# Minibinder substitutions against a Raf kinase inhibitor-like protein

A tryptophan sits midway along a proline-rich stretch of loop, with glutamates and hydrophobic residues on either side. This stretch is the site addressed by a 66-residue helical minibinder, and it belongs to a Raf kinase inhibitor-like protein of the YbhB/YbcL family from Meiothermus granaticius.

Target sequence: MGRRFLSWVMALATGMASAHPAGLTSPAFVNGKTIPSHYTCLGAAVSPPLRFGHLPAATQGLVLIAWAGKPPQAQWVLYDLPPEAPGLWENVPLGVEPGLFFQGRNGLDRLGYSPPCAGLRYTFVLYALDVPGMGLTPGASYREVFQKMQGHVLQKFELVGYSGEGPPTVY

Starting binder: MSAQARMTKFFDELLEEYKKGELSKEEALERLEERKEMLRNLFGGENEEFIKQLEKNSKEVKKEIQ

Modelled complex:
Amino acid sequence: MGRRFLSWVMALATGMASAHPAGLTSPAFVNGKTIPSHYTCLGAAVSPPLRFGHLPAATQGLVLIAWAGKPPQAQWVLYDLPPEAPGLWENVPLGVEPGLFFQGRNGLDRLGYSPPCAGLRYTFVLYALDVPGMGLTPGASYREVFQKMQGHVLQKFELVGYSGEGPPTVY
Amino acid sequence: MSAQARMTKFFDELLEEYKKGELSKEEALERLEERKEMLRNLFGGENEEFIKQLEKNSKEVKKEIQ
Repeated sequence: MGRRFLSWVMALATGMASAHPAGLTSPAFVNGKTIPSHYTCLGAAVSPPLRFGHLPAATQGLVLIAWAGKPPQAQWVLYDLPPEAPGLWENVPLGVEPGLFFQGRNGLDRLGYSPPCAGLRYTFVLYALDVPGMGLTPGASYREVFQKMQGHVLQKFELVGYSGEGPPTVY
Repeated sequence: MSAQARMTKFFDELLEEYKKGELSKEEALERLEERKEMLRNLFGGENEEFIKQLEKNSKEVKKEIQ
């Protein structure tokens, strides 16, 4: 007795076809899973590629902040991202040109991406804003960026990854 | 603003800086390549029309610097 209908129903019941894309994803890893070593201190330590989607229609600008550690510390700060960007490519360079988007100083007082190390939960947060920009100069601190975006956040999206096993994080 | 409008603005700002004497020819050419690559990375992907326009606009800007 062939149960082709049952097989198709079981495949659909696993929920893979009904999952909605998050507003922030990566082609390099799945939300809640391991970040490839290429993007960690165990490898090249470059920023991962990201994809944006499902933004509110009123979105005029974006902020991205990555958080890690206990207590949480900003690891990567981008602001004034254009809402029409489909995402970010891997290995975003330091000293991004003024006028397209800016990188800020993270909790380690560094510009650009600080990679995850041993075993950390690393959370990328995309904030969709109702303003196009922060009114901040290049290289603003994460505190200034976070303060300026208050009252303007339409929605936020999270992407979580874990670094592989390795030495303890050095801050 | 559209990706193409943002590209035009980004290149026009570079040319303005160069024409005001704020950048040397060598600095302007270096920044042109950086801006082209950044625009390609951020907006390019599989968007053939954007890539074609990017190449066309960057060549026009390069002629004005050289």

All structures and effects here are computed, with each outcome drawn from comparing predicted interfaces rather than from measurement. Each mutant is judged against the parent sequence, meaning the best design so far. Substitutions are always in the binder, and the residues they contact are the target's.

## Ala3 to Asp, Phe10 to Lys

In the first helix, Ala3 grazes the target's Glu84 and Phe10 rests on its Leu100. Relative to the starting sequence, the pair sharply lowers predicted affinity.

No reliable pose emerges. Lysine puts a charge beside a hydrophobic side chain and aspartate may repel Glu84, so either could be responsible.

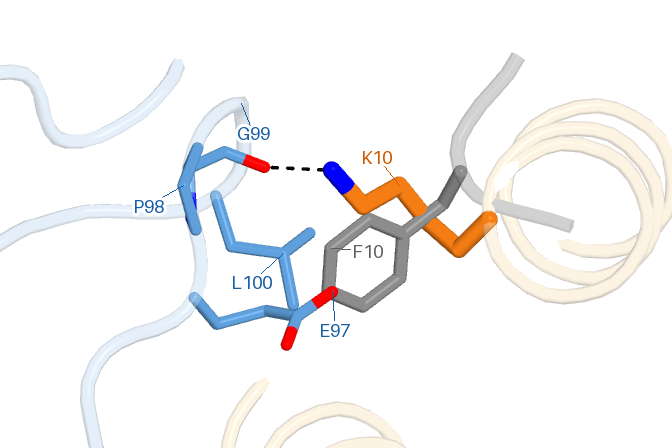
Phe10 to Lys near Glu97 and Leu100, with the old side chain gray, the new one orange and target residues blue. In every panel, a dashed line is a polar contact in that particular model; a bond that most other predictions lack is treated as absent in the text.

## Glu46 to Asp, Ile51 to Ala

Neither Glu46, in a binder loop, nor Ile51, in the third helix, makes steady contact with the target. This mutant performs better in prediction and becomes the parent sequence.

Asp46 forms a salt bridge with the target's Arg51 and lies against Trp89, while binder Asn41 gains hydrogen bonds to the Trp89 backbone. The shorter acid may seat this region better, though Ala51, still without steady contact, could contribute indirectly.

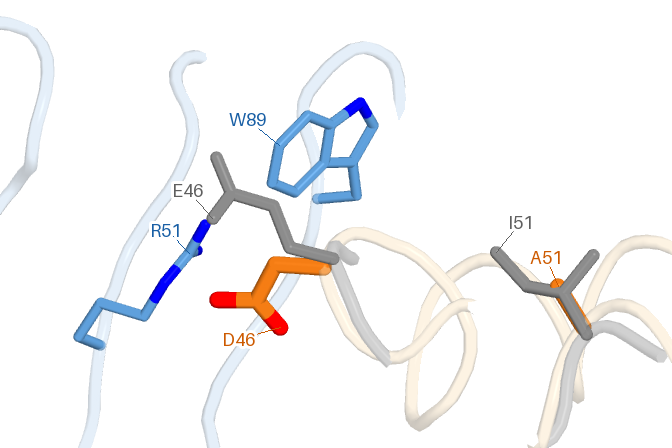
Glu46 to Asp and Ile51 to Ala with target Arg51 and Trp89, the old binder overlaid on the new pose.

## Arg6 to Tyr, Arg31 to Gln, Met38 to Glu

Arg6 pairs with the target's Glu84 and touches Pro82. In the second helix, Arg31 pairs with Glu97, and Met38 contacts Gly95, Leu100 and Phe101. These substitutions yield a much looser predicted binder.

The mutant cannot be placed confidently. Removing positive charges and adding an acid plausibly suits this glutamate-bearing site poorly.

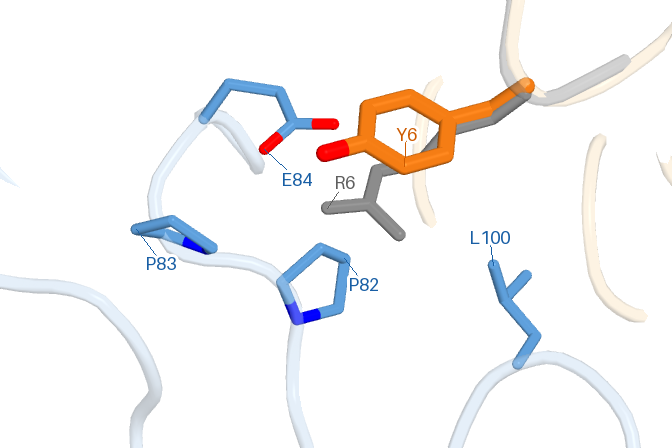
Arg6 to Tyr near target Pro82, Glu84 and Leu100, overlaid on the earlier pose.

## Phe10 to Leu, Glu34 to His, Met38 to Gln

Phe10 covers the target's Gly99 and Leu100, Glu34 sits close to the like-charged Glu97, and Met38 meets Gly95, Leu100 and Phe101. The prediction is greatly enhanced binding, and all three substitutions carry forward.

Leu10 keeps the Leu100 contact. His34 lies against Gly95 and Glu97 and hydrogen bonds to the Glu97 backbone, while Gln38 bonds to the backbone of Leu100 and Phe101. Loops often leave peptide groups available for such partners. These bonds and the relief of repulsion probably help, though their shares cannot be separated.

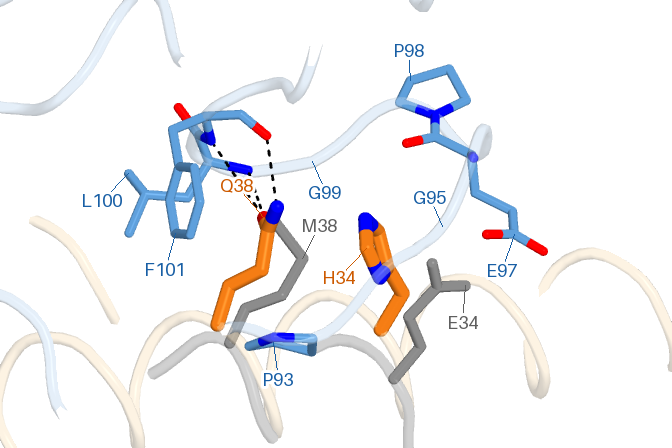
Met38 to Gln and Glu34 to His beside target Gly95, Glu97, Leu100 and Phe101.

## Gln38 to Trp

Gln38 both touches the target's Leu100 and Phe101 and bonds to their backbone. With the parent sequence as baseline, tryptophan lowers predicted affinity considerably.

Trp38 keeps the packing and reaches Pro82, but the hydrogen bonds disappear. As a lone substitution, it suggests that hydrophobic bulk cannot replace a well-placed amide here.

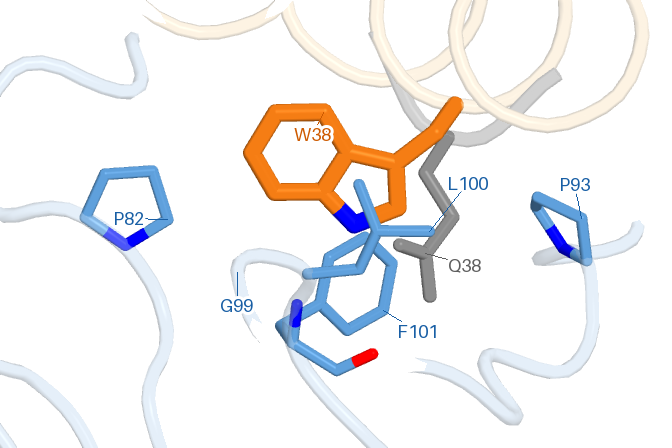
Gln38 to Trp among target Pro82, Leu100 and Phe101.

## Arg6 to Tyr, Gln38 to Met, Asn41 to Ala

Arg6 pairs with the target's Glu84 and touches Leu100, and Gln38 holds the Leu100 and Phe101 backbone. Asn41 bonds to the backbone of Trp89 and Glu90 and contacts Trp89, Val92 and Pro93. This mutant is predicted to perform far worse than the parent sequence.

Tyr6 trades the salt bridge for a hydrogen bond, and Met38 only touches Phe101. Ala41 keeps its main-chain bond to Trp89 and its Val92 contact. Losing both amides probably loosens the hold on the loop.

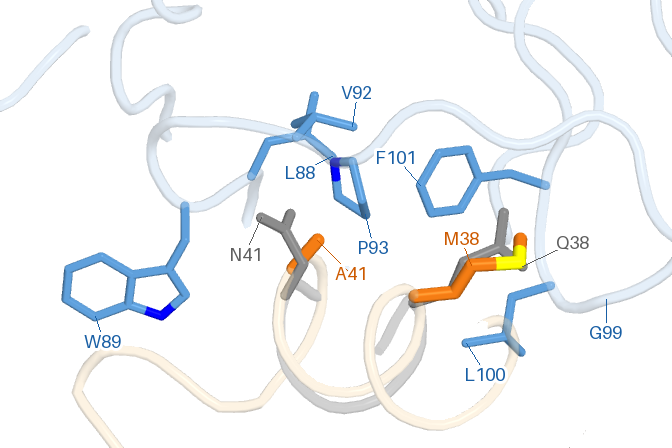
Asn41 to Ala and Gln38 to Met near target Trp89, Val92, Leu100 and Phe101.

## Arg6 to Phe, Asn41 to Ala

Arg6 supplies the salt bridge to the target's Glu84, and Asn41 the side-chain bonds to Trp89 and Glu90. Replacing both gives a much looser binder in the model.

Phe6 leans on Pro82, Glu84 and Leu100 but offers the acid no polar partner. Ala41 retains only its main-chain bond. The two losses may add up.

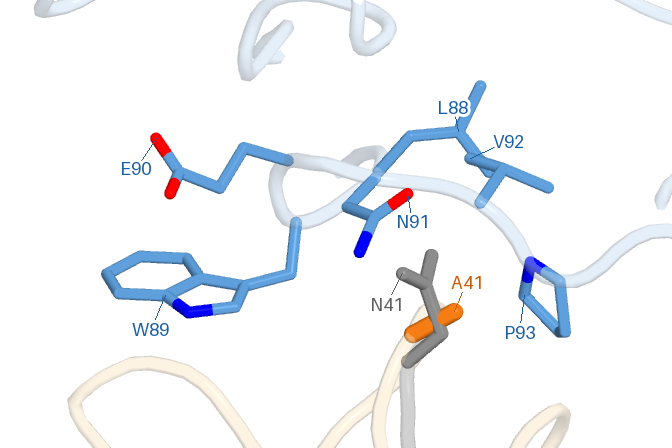
Asn41 to Ala beside target Trp89, Glu90, Val92 and Pro93.

## Asn41 to Ala

Here only Asn41 changes, the residue nestled against the target's Trp89, Val92 and Pro93. The computed verdict is reduced binding.

The main-chain bond to Trp89 survives, but the side-chain bonds and packing go. This isolates a contribution from asparagine, and hints that the other substitutions added to the larger losses in the previous two mutants.

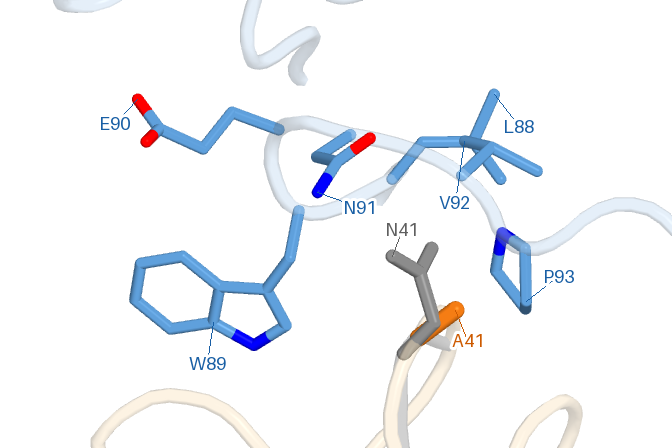
Asn41 to Ala alone, facing target Trp89 through Pro93.

## Arg6 to Tyr, Arg31 to Lys, Asn41 to Ala

Arg6 pairs with the target's Glu84, Arg31 lies against Glu97 and Pro98, and Asn41 holds the backbone around Trp89. Together the substitutions lower predicted affinity.

Tyr6 hydrogen bonds to Glu84, and Lys31 forms a salt bridge with Glu97. The loss resembles that of Ala41 alone, so the other two changes may be tolerated or may offset each other.

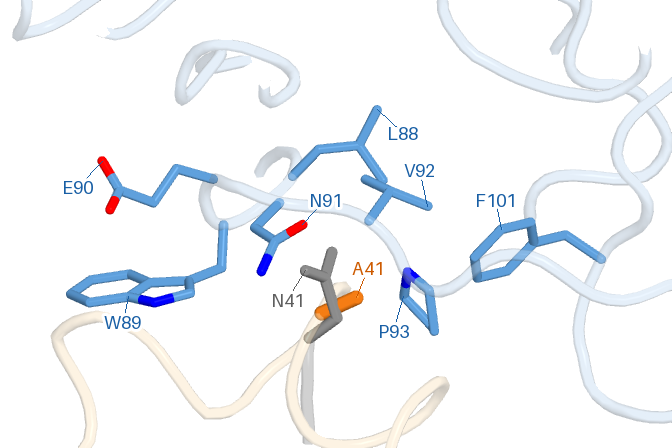
Asn41 to Ala with target Trp89, Glu90, Pro93 and Phe101.

## Arg31 to Glu, Leu39 to Gln, Leu42 to Glu

Arg31 touches the target's Glu97 and Pro98, Leu39 touches Leu100, and Leu42 sits among Pro82, Ala85, Leu88, Leu100 and Phe101. In prediction, this mutant performs far worse than the parent sequence.

It has no dependable pose. Burying an acid in the hydrophobic patch is probably costly, as are adding one near Glu97 and making position 39 polar.

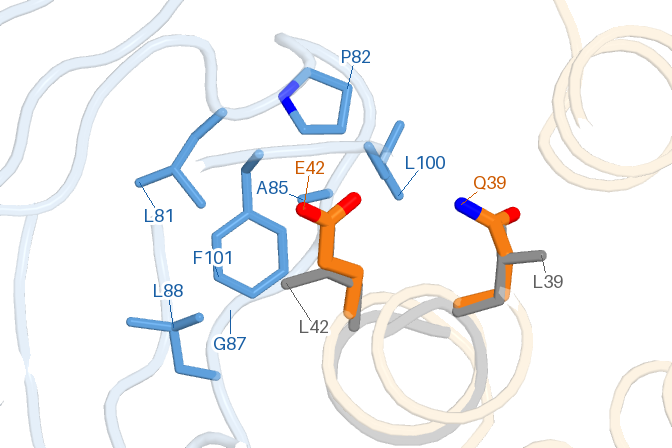
Leu42 to Glu and Leu39 to Gln near target Leu88, Leu100 and Phe101, overlaid on the earlier pose.

## Gln38 to Lys, Asn41 to Gln

Gln38 bonds to the target backbone at Leu100 and Phe101, and Asn41 at Trp89 and Glu90. The double substitution yields a much looser predicted binder.

Lys38 bonds to the backbone of Glu97 and Phe101 instead, and the Gln41 side chain shifts to Glu90 and Asn91. Hydrogen bonds remain, so their geometry, or the cost of burying lysine's charge, may be the problem.

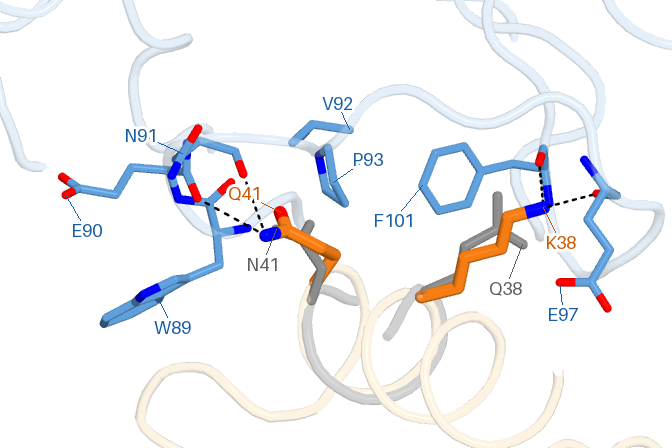
Asn41 to Gln and Gln38 to Lys near target Glu90, Asn91, Glu97 and Phe101.

## Arg35 to Phe, Gly45 to Tyr

Arg35 only brushes the target's Pro98 and Gly99, and loop residue Gly45 only brushes Trp89. The predicted effect on binding is essentially nil, so the parent sequence stays.

Phe35 settles on Gly99. Tyr45 bonds to the target's Arg51 and lies against Trp89, while binder Asp46 loses its Trp89 contact. The ring may simply exchange one peripheral contact for another.

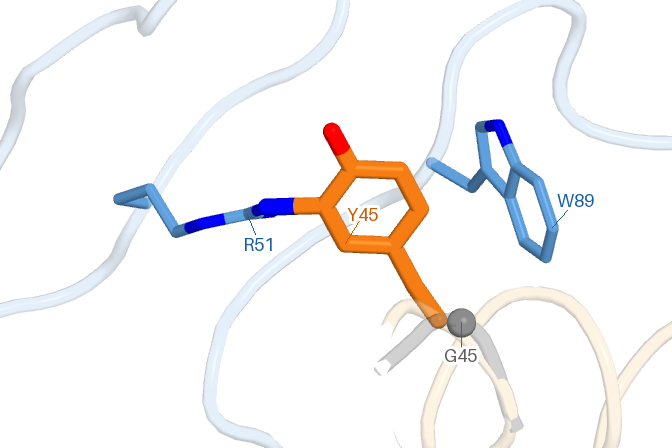
Gly45 to Tyr beside target Arg51 and Trp89.

## Leu39 to Phe, Leu42 to Ile, Asp46 to Gln

Leu39 meets the target's Leu100, Leu42 fills the hydrophobic patch, and Asp46 now touches just Trp89. These substitutions keep predicted affinity at baseline and are not retained.

Each new residue keeps its predecessor's partners, which suggests that positions 39 and 42 accept some variation in nonpolar shape.

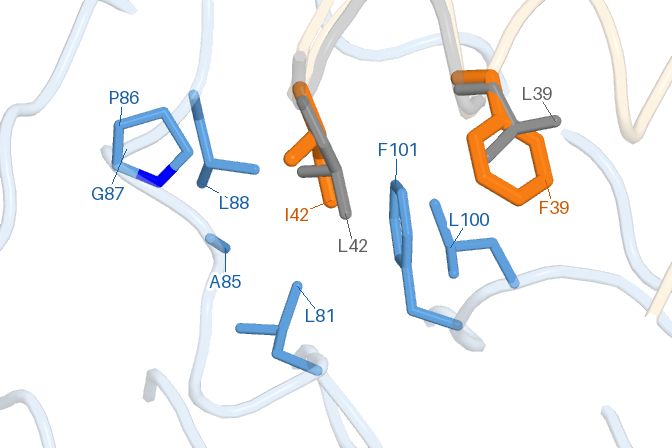
Leu42 to Ile and Leu39 to Phe near target Ala85, Leu88, Leu100 and Phe101.

## Leu42 to Ile, Asp46 to Met

Leu42 spans the target patch from Pro82 to Phe101, and Asp46 rests on Trp89. This mutant is predicted to perform on par with the parent sequence, which is kept.

Ile42 loses Leu100 but holds the rest, and Met46 still touches Trp89. A charge at position 46 appears dispensable in this background.

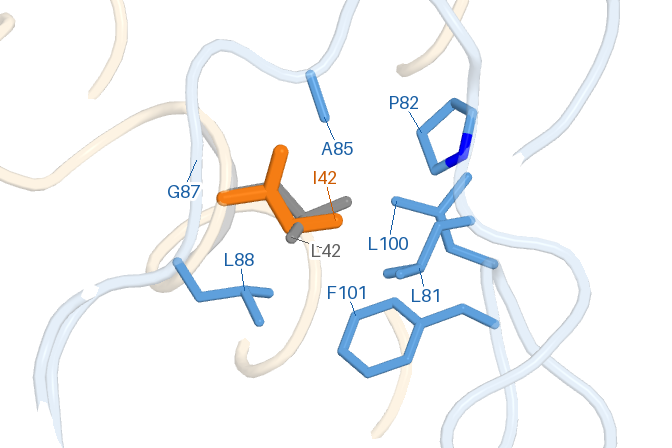
Leu42 to Ile among target Pro82, Ala85, Leu88 and Phe101.

## His34 to Lys, Asn41 to Ala

His34 contacts the target's Gly95 and bonds to the Glu97 backbone, while Asn41 bonds to Trp89 and Glu90. The pair gives a far looser binder in the model.

Despite its opposite charge, Lys34 hardly reaches Glu97, and Ala41 again keeps only its main-chain bond. The drop exceeds that of Ala41 alone, implying that histidine's fit matters more than a positive charge.

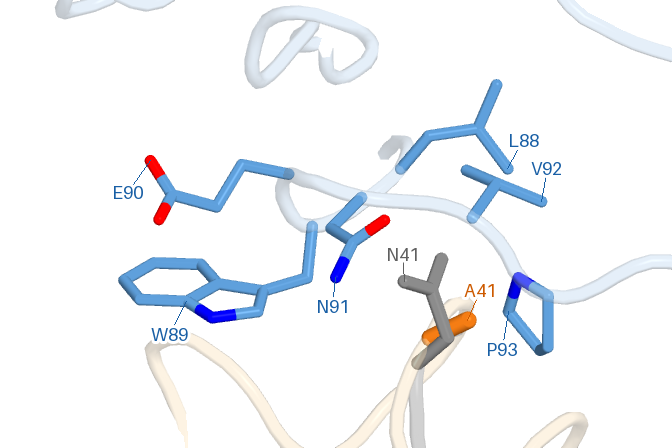
Asn41 to Ala near target Trp89, Glu90 and Val92.

## Arg6 to Asn, Leu10 to Thr, Leu39 to Tyr

All three old residues touch the target's Leu100, and Arg6 also pairs with Glu84. The prediction is strongly reduced binding.

No convincing pose is found. Shorter or more polar side chains probably cover Leu100 poorly, but no single substitution can be blamed.

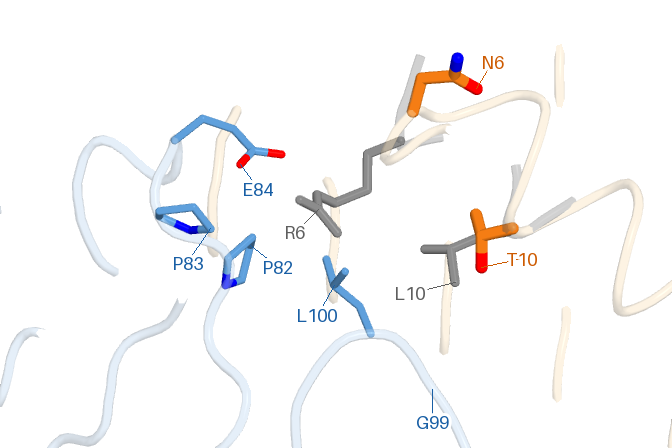
Arg6 to Asn and Leu10 to Thr near target Glu84 and Leu100, overlaid on the earlier pose.

## Leu42 to Val

Leu42 contacts the target's Pro82, Ala85, Leu88, Leu100 and Phe101. Against the parent sequence, valine raises predicted affinity, and it carries forward.

Val42 gives up Pro82 and Leu88, while neighboring binder Phe43 gains contact with Leu100. A smaller nonpolar residue may let the helix settle more comfortably, although the contacts alone do not establish why.

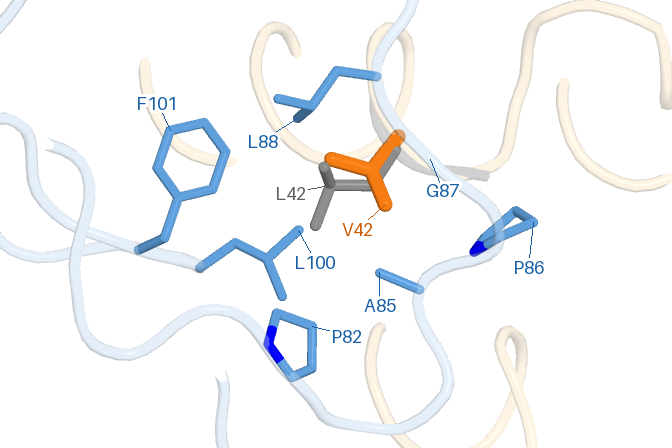
Leu42 to Val facing target Ala85, Leu100 and Phe101.

## Arg35 to Lys, Glu37 to Ser, Phe43 to Leu

Arg35 now bonds to the target's Pro98 backbone and touches Gly99. Glu37 touches Pro93, and Phe43 covers Glu84, Ala85, Pro86 and Leu100. This mutant is predicted to perform far worse than the parent sequence.

Lys35 keeps the bond but loses Gly99, Ser37 still meets Pro93, and Leu43 loses Pro86. Reduced coverage may contribute, but such modest changes do not fully explain the drop.

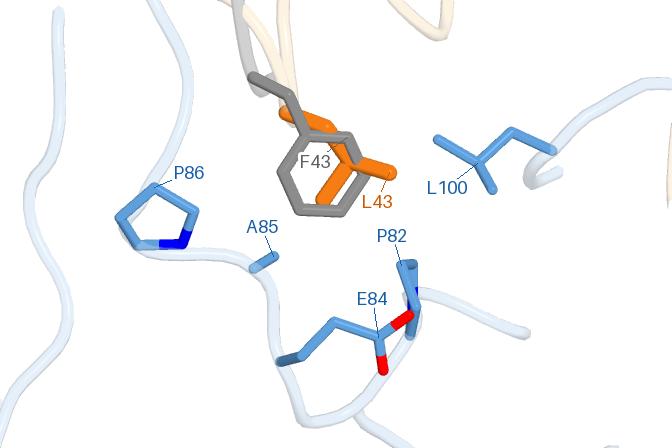
Phe43 to Leu beside target Glu84, Ala85, Pro86 and Leu100.

## His34 to Asn, Asn41 to His

His34 lies on the target's Gly95 and Glu97, and Asn41 bonds to Trp89 and Glu90. Swapping them yields a looser predicted binder.

Asn34 keeps the Glu97 backbone bond but loses Gly95. The His41 side chain bonds to Glu90 and Asn91, as glutamine did, suggesting that larger residues miss asparagine's geometry. Either change could account for the loss.

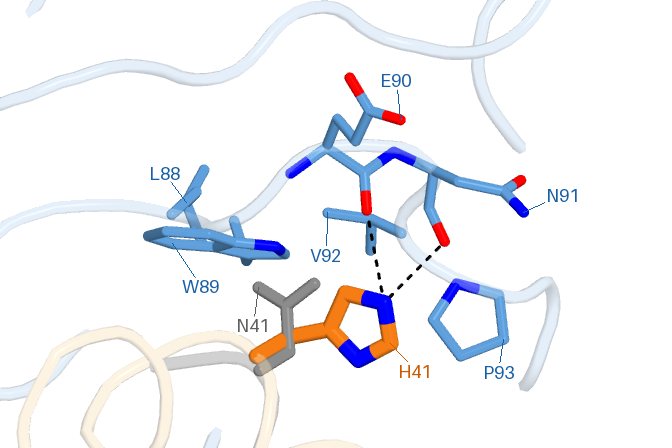
Asn41 to His beside target Trp89, Glu90 and Asn91.

## What this target wants from a binder

The best design is the Leu42 to Val mutant, which also carries Leu10, His34, Gln38, Asp46 and Ala51. Its interface is confidently modelled, and its predicted binding is far better than the start's.

Final binder: MSAQARMTKLFDELLEEYKKGELSKEEALERLEHRKEQLRNVFGGDNEEFAKQLEKNSKEVKKEIQ

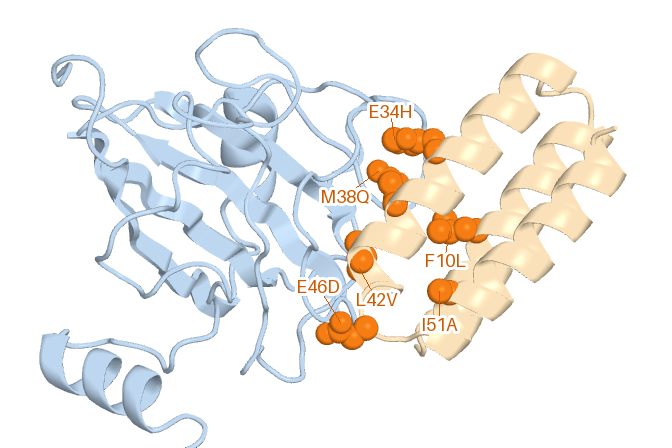
The final complex, with the target pale blue, the binder pale orange and side chains that differ from the start as orange spheres.

The predictions favor a second helix that hydrogen bonds to the target's loop backbone: His34 to Glu97, Gln38 to Leu100 and Phe101, and Asn41 to Trp89 and Glu90. Single substitutions support the two amides most directly.

Around the target's Leu100, they favor nonpolar binder residues: Leu10, leucine or phenylalanine at 39, a compact Val42 and, less certainly, Phe43. Binder Arg6 is a reasonable partner for the target's Glu84, while binder positions 45 and 46 look permissive.

They disfavor a bulky ring at 38 and shortening or enlarging Asn41. Mutants that put charges into the hydrophobic patch or add acids near the target's glutamates also fare poorly in prediction, though those changes were only tried in combination.